Fitting a nanobody to a helical surface of a RING-type E3 ubiquitin transferase

A protein surface that mixes exposed leucines with charged and polar groups poses a chemical problem: a binder must cover the hydrocarbon without leaving the polar atoms stripped of water and short of partners. The target here, a RING-type E3 ubiquitin transferase from Oikopleura dioica, presented such a surface.

The target sequence, possibly one domain of the protein, was: MPNIFDQLHKEGKQLFEAKKYHQARQSFSEALLLSPDDPSMFCCGKILCSMNQANMGQALSDAEEFVGLCPNDFNAHHYLGLVHMSLDNHEDALNALATANRLKLAQDKSYAEFPSEDDDVFV

The starting binder, a nanobody of 122 residues, was: QVQLQESGGGLVQAGGSLRLSCAASGRTFSILAMGWFRQAPGKEREFVAAVIVSSGRTYNADSVKGRFTISRDNAKNTVSLQMNSLKPEDTAVYYCAAVSREIGRFSRKTYWGQGTQVTVSS

In silico complex, binder last:
Amino acid sequence: MPNIFDQLHKEGKQLFEAKKYHQARQSFSEALLLSPDDPSMFCCGKILCSMNQANMGQALSDAEEFVGLCPNDFNAHHYLGLVHMSLDNHEDALNALATANRLKLAQDKSYAEFPSEDDDVFV
Amino acid sequence: QVQLQESGGGLVQAGGSLRLSCAASGRTFSILAMGWFRQAPGKEREFVAAVIVSSGRTYNADSVKGRFTISRDNAKNTVSLQMNSLKPEDTAVYYCAAVSREIGRFSRKTYWGQGTQVTVSS
């Protein structure tokens, strides 16, 4: 049985694919309130909805929320950078995208330097 | 900053009913949503039902739809879960949860009650 958060994400995605961006954003926003452990997919959905509606003020607020909830998630900074690019805020966009890149590289380096027991054993 | 107190758990036979209540205190004006989760022995905690404060809209997990009804009394900051047609698989510790807007930009926190045992015998 899929959990309610998977169902809410699927519902929001279906609305987004149908170009019903206001309804999709509402679904993602409410799912985000109910999903305390993993906000990432709902935050991404909200930002994309706002951008597709050309509501760039809301898109910026949504991207700042994602960074606030998940400051070490490279996707949060990536989406913030995309929003700033769309607003022609070039300095802010470069800063956000550089941050996203540093976070992604740190994640990749961590895997390479400290393989888990599961990663370093051929069975 | 938010305290939650559950009540109403207990032992009931299959097909019976129980009503859980959860009272919130503290910074209740910042609560954005309230709801219920449950955890059976050896299983992960799962979502049961929730209500969104601003819209009044409710959500139920598929496993309880048509049987459980969540309601909220805004004046008393109390959320209730009416559980009908109970089954042995509903046996779990039920936790009240509240999502609160915190001090700090974009800060939110989920507060949990201590849990109340619901046991459904066949």

Residues are numbered sequentially along each chain, not by an antibody scheme. All structures and outcomes were computed, and none was confirmed by experiment. Each round made one edit to the current lead, the best design up to that point.

In round 1, Y59F in the binder produced predicted binding equivalent to that of the starting design. Y59, in CDR2, had rested against target L8, E30 and L34 and formed a hydrogen bond to E30. Phenylalanine kept both leucines and reached target I4 but lost E30, against which binder R57 also stopped packing. The added nonpolar contact may have offset these losses. Tyrosine was retained.

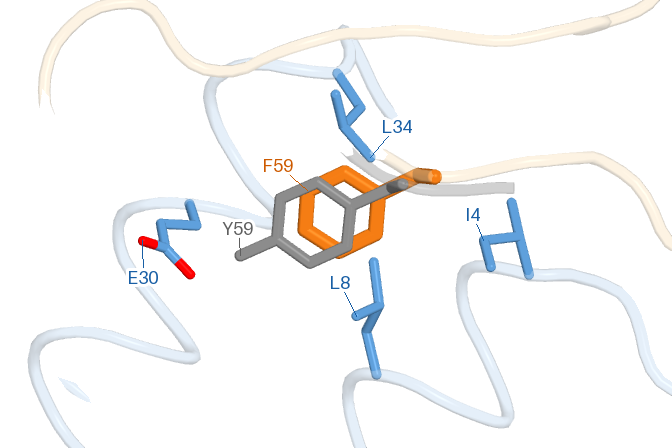
Y59F beside target I4, L8, E30 and L34, with the old side chain gray, the new one orange and target residues blue. Dashes in these pictures mark polar contacts in a single prediction; the text goes by what most predictions agree on, which may be fewer bonds.

With S55N installed in round 2, the nanobody was predicted to be a superior binder. This CDR2 serine had only grazed target E30, whereas asparagine formed a hydrogen bond to it, probably because the longer side chain brought a donor within reach of the carboxylate. Binder R108 also gained contact with target L33. The variant became the current lead.

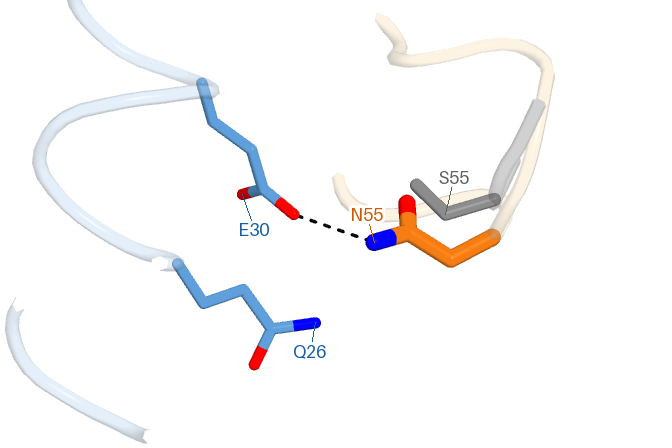
S55N beside target Q26 and E30.

F106S, placed in that lead in round 3, shifted modelled binding unfavorably. The CDR3 phenylalanine had lain against target E64 and E65. Serine scarcely reached E65, and the salt bridge from binder R105 to E64 disappeared. The ring may have both covered the glutamates' methylene groups and positioned its neighbor. The edit was dropped.

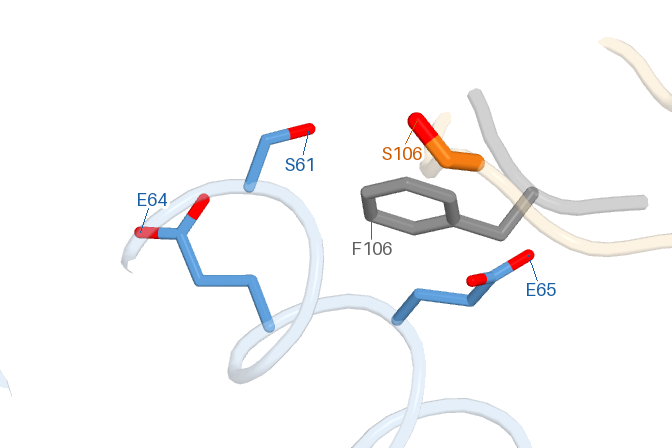
F106S beside target S61, E64 and E65.

Round 4 compared V99T with the current lead, and the computed outcome was positive for binding. Valine at this CDR3 position had made only glancing contact with target L33. Threonine, similar in size but bearing a hydroxyl, packed against L33 and formed hydrogen bonds to its backbone and to target S35. Nearby, binder A33 and I52 gained contact with target L33, while binder F47 replaced I52 on target L34. Pairing polar groups without adding bulk plausibly explained the gain, and V99T was carried forward with S55N.

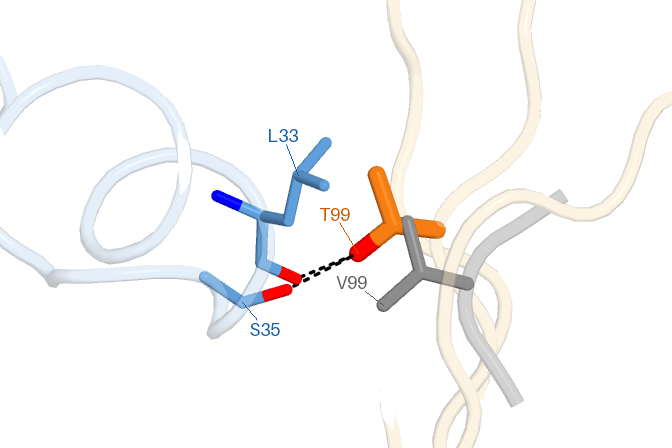
V99T beside target L33 and S35.

In round 5, S100A produced far looser predicted binding than the current lead. Neither residue at this CDR3 position touched the target consistently, yet binder T99 and T110 both lost their hydrogen bonds to target S35, and binder F47 left target L34. New contacts from binder F37 and T110 to target P36, and from binder I52 to L34, did not compensate. The serine, which was kept, may have supported the loop's shape.

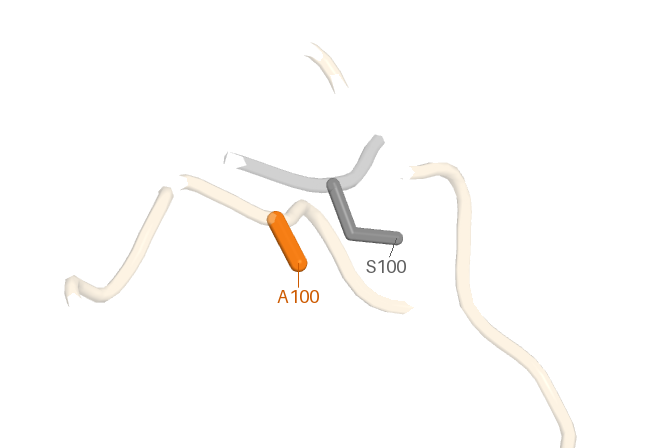
S100A, with no target residue close enough to be drawn.

With F29S installed in round 6, the design was modelled as an equivalent binder. Neither side chain at this CDR1 position had a lasting contact with the target, which probably explained why a whole ring could be removed without evident cost. The lead kept F29.

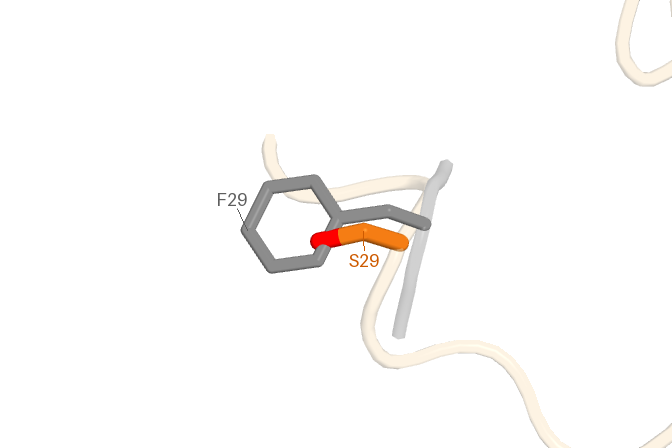
F29S, with no target residue near enough to appear.

T99I, in round 7, shifted predicted binding sharply for the worse. Isoleucine lay against target L33 and L34 but could not reproduce threonine's hydrogen bonds. Binder T110 also lost its hold on target S35, and binder A50 and I52 met L34 in place of F47. Extra nonpolar contact seemed a poor exchange for the polar network, so T99 stayed.

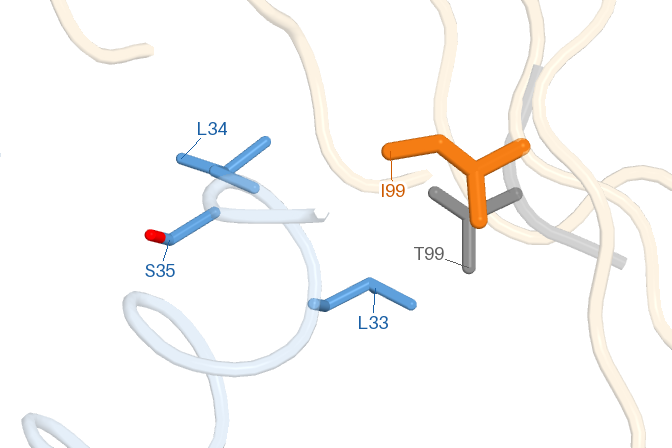
T99I beside target L33, L34 and S35.

Round 8 tested A33Y, and the computed outcome was strongly negative for binding. The methyl group of A33, in CDR1, had sat against target L33. With tyrosine, the nanobody could not be placed reliably on the target, so its new contacts were unknown. The ring was possibly too large for the space, and the edit was discarded.

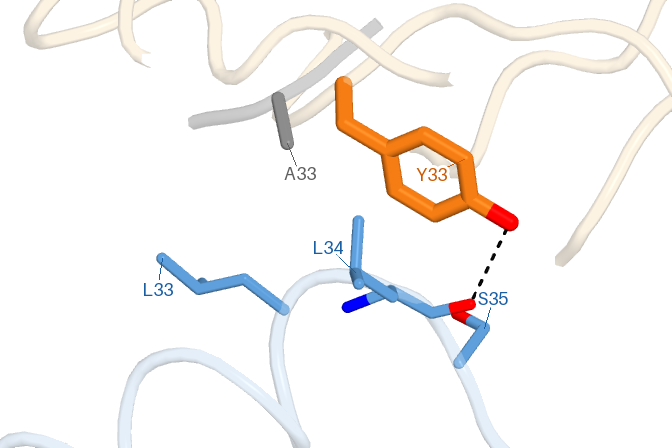
A33Y beside target L33, L34 and S35.

In round 9, R57Y gave much looser predicted binding than the current lead. R57, in CDR2, had formed a salt bridge with target E30, which a neutral tyrosine could not supply. No dependable arrangement of the complex emerged, so loss of the charge pair remained a likely but unverified cause. Arginine was kept.

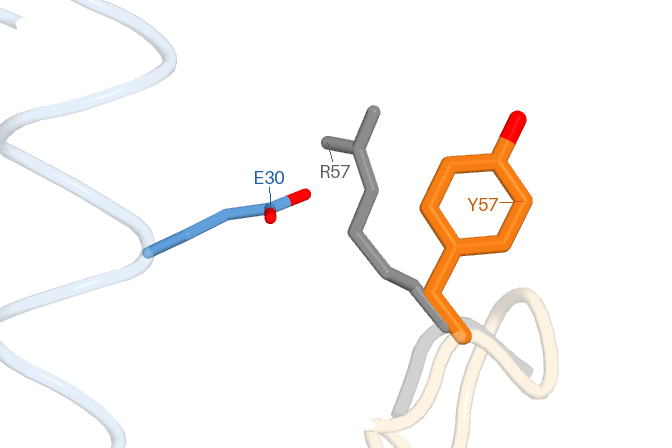
R57Y laid onto the earlier design's pose, beside target E30.

With R108M installed in round 10, the nanobody was expected to be a superior binder. The CDR3 arginine had leaned on target L33, whereas methionine settled against target L32 and L69. A flexible, uncharged side chain presumably suited these leucines better than one ending in a strongly hydrated guanidinium group. R108M joined S55N and V99T in the current lead.

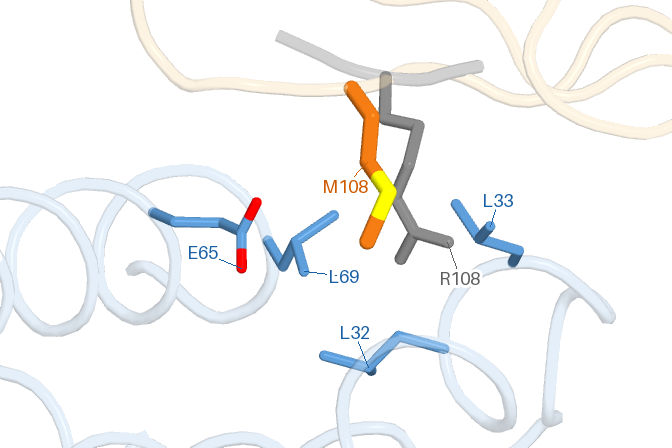
R108M beside target L32, L33, E65 and L69.

T99Q, placed in this lead in round 11, shifted modelled binding very unfavorably and was set aside. Threonine's bonds to the target L33 backbone and S35 gave way to a complex too uncertain to interpret. Glutamine can also form hydrogen bonds, which suggested that polarity was insufficient without threonine's short reach and shape.

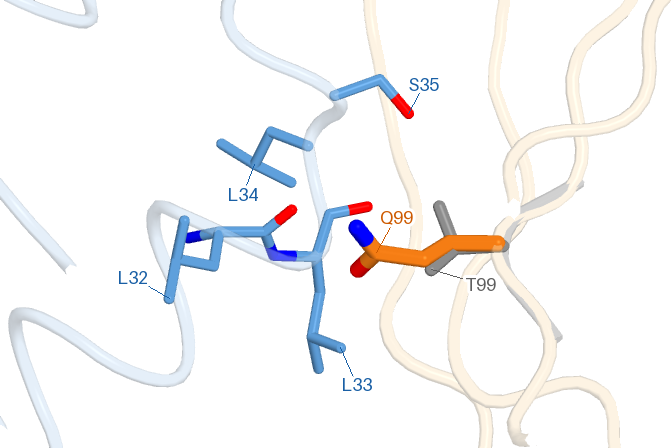
T99Q laid onto the earlier design's pose, beside target L32, L33, L34 and S35.

Round 12 compared A33L with the current lead, with a strongly negative computed outcome. Leucine would ordinarily be a good partner for target L33, which the binder's alanine had touched, but the variant had no well-defined placement. Taken with the tyrosine result, this pointed to a limit on size. Alanine remained.

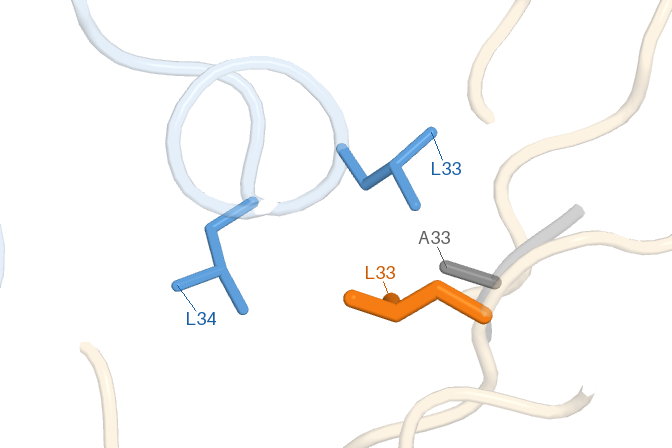
Binder edit A33L beside target L33 and L34.

In round 13, R57H produced far weaker predicted binding, and no trustworthy geometry was obtained. Histidine is shorter than arginine and mostly uncharged at neutral pH, so, like tyrosine, it probably could not replace the salt bridge to target E30. The lead was unchanged.

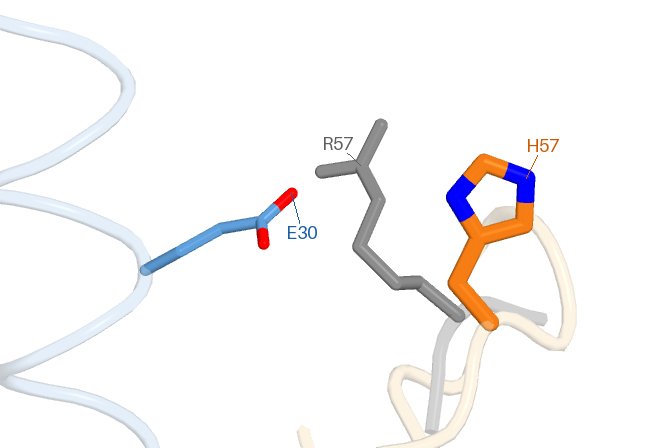
R57H laid onto the earlier design's pose, beside target E30.

With T99W installed in round 14, the design was predicted to be a greatly inferior binder and was not kept. Its contacts could not be assigned. A bulky indole seemed unlikely to fit where threonine had approached the target L33 backbone and S35, in keeping with the other larger replacements there.

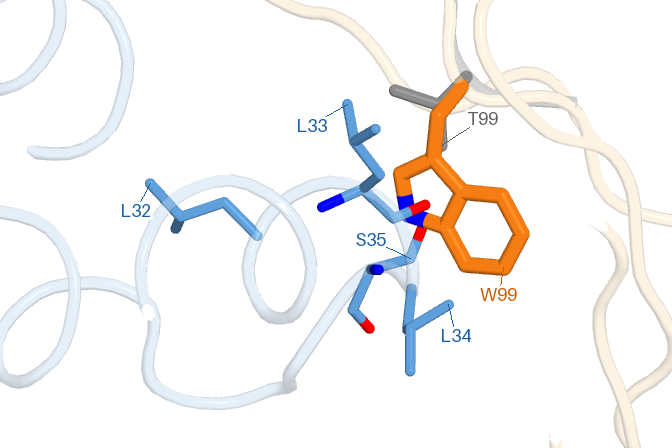
T99W laid onto the earlier design's pose, beside target L32, L33, L34 and S35.

Y59L, in round 15, moved expected binding far below that of the current lead and was rejected. Tyrosine had spanned target L8 and L34 while bonding to E30, but the leucine variant found no convincing position. Because phenylalanine had been tolerated, albeit in an earlier lead, the missing aromatic ring was a likelier cause than the missing hydroxyl.

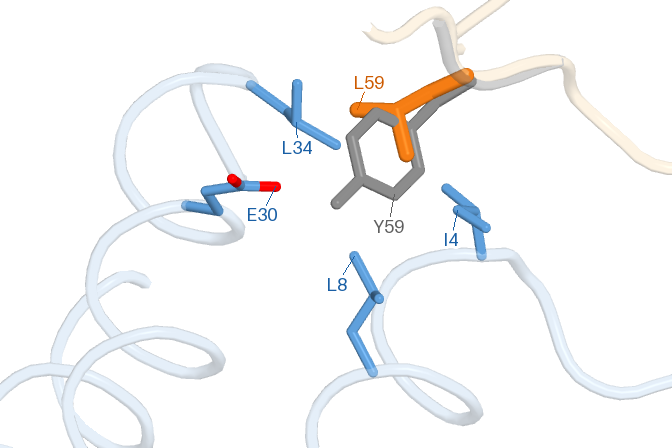
Y59L laid onto the earlier design's pose, beside target I4, L8, E30 and L34.

Round 16 tested A33I, and the computed effect on binding was strongly negative. Alanine's contact with target L33 again gave way to an unresolved interface. Isoleucine branches next to the backbone and probably crowded a gap suited to a methyl group. The lead kept alanine.

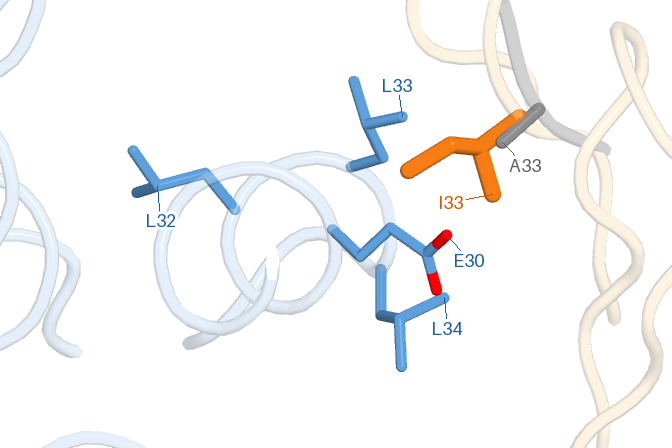
A33I laid onto the earlier design's pose, beside target E30, L32, L33 and L34.

In round 17, Y59G produced much looser modelled binding. Glycine removed the whole side chain that had met target L8, E30 and L34, and may also have made CDR2 more flexible. The variant could not be positioned with confidence, but the result agreed with a need for the ring, and Y59 stayed.

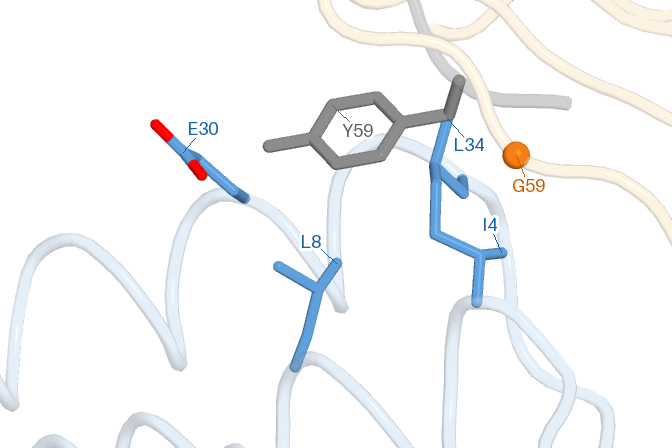
Y59G beside target I4, L8, E30 and L34.

With I52F installed in round 18, the nanobody was predicted to be a far poorer binder. The CDR2 isoleucine had contacted target L33, and phenylalanine extended this to E30 and L34. Binder Y59 gained target I4 and binder F106 gained target E65, but binder F37, F47 and Y59 lost target S35, F5 and L34, respectively. The ring may have won its contacts by disturbing the fit elsewhere. The edit was dropped.

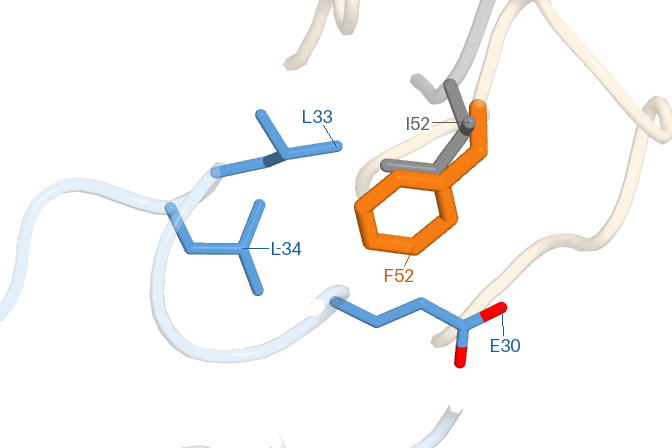
I52F beside target E30, L33 and L34.

The best design overall was the lead from round 10, carrying S55N, V99T and R108M. It was predicted to bind far better than the starting nanobody, with moderate confidence in the modelled interface.

Its sequence was: QVQLQESGGGLVQAGGSLRLSCAASGRTFSILAMGWFRQAPGKEREFVAAVIVSNGRTYNADSVKGRFTISRDNAKNTVSLQMNSLKPEDTAVYYCAATSREIGRFSMKTYWGQGTQVTVSS

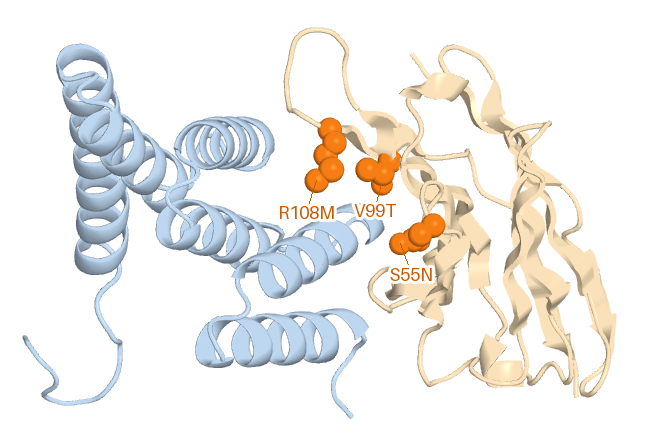
The whole final complex, with the target pale blue, the binder pale orange and the side chains changed by S55N, V99T and R108M as orange spheres.

The predictions favored a binder that covered the target's leucines with closely sized side chains. Target L33 was met by binder L32, A33 and I52, with alanine and isoleucine preferred to the larger replacements tried. Target L8 and L34 favored an aromatic ring at binder position 59, and target L32 and L69 were better served by methionine than arginine at 108. Binder F106 was preferred to serine. The framework residues F37, F47 and D62 also contacted the target, although no edit tested them.

The favored polar contacts gathered at two places. Target E30 took a salt bridge from binder R57 and hydrogen bonds from N55 and Y59. Target S35 and the L33 backbone favored a compact hydroxyl-bearing residue at binder position 99, with T110 also bonding to S35 and S100 apparently supporting the loop. The changes to avoid, by these predictions, were added bulk at binder positions 33, 52 or 99, and loss of the charge at 57, the ring at 59 or 106, or the hydroxyl at 100.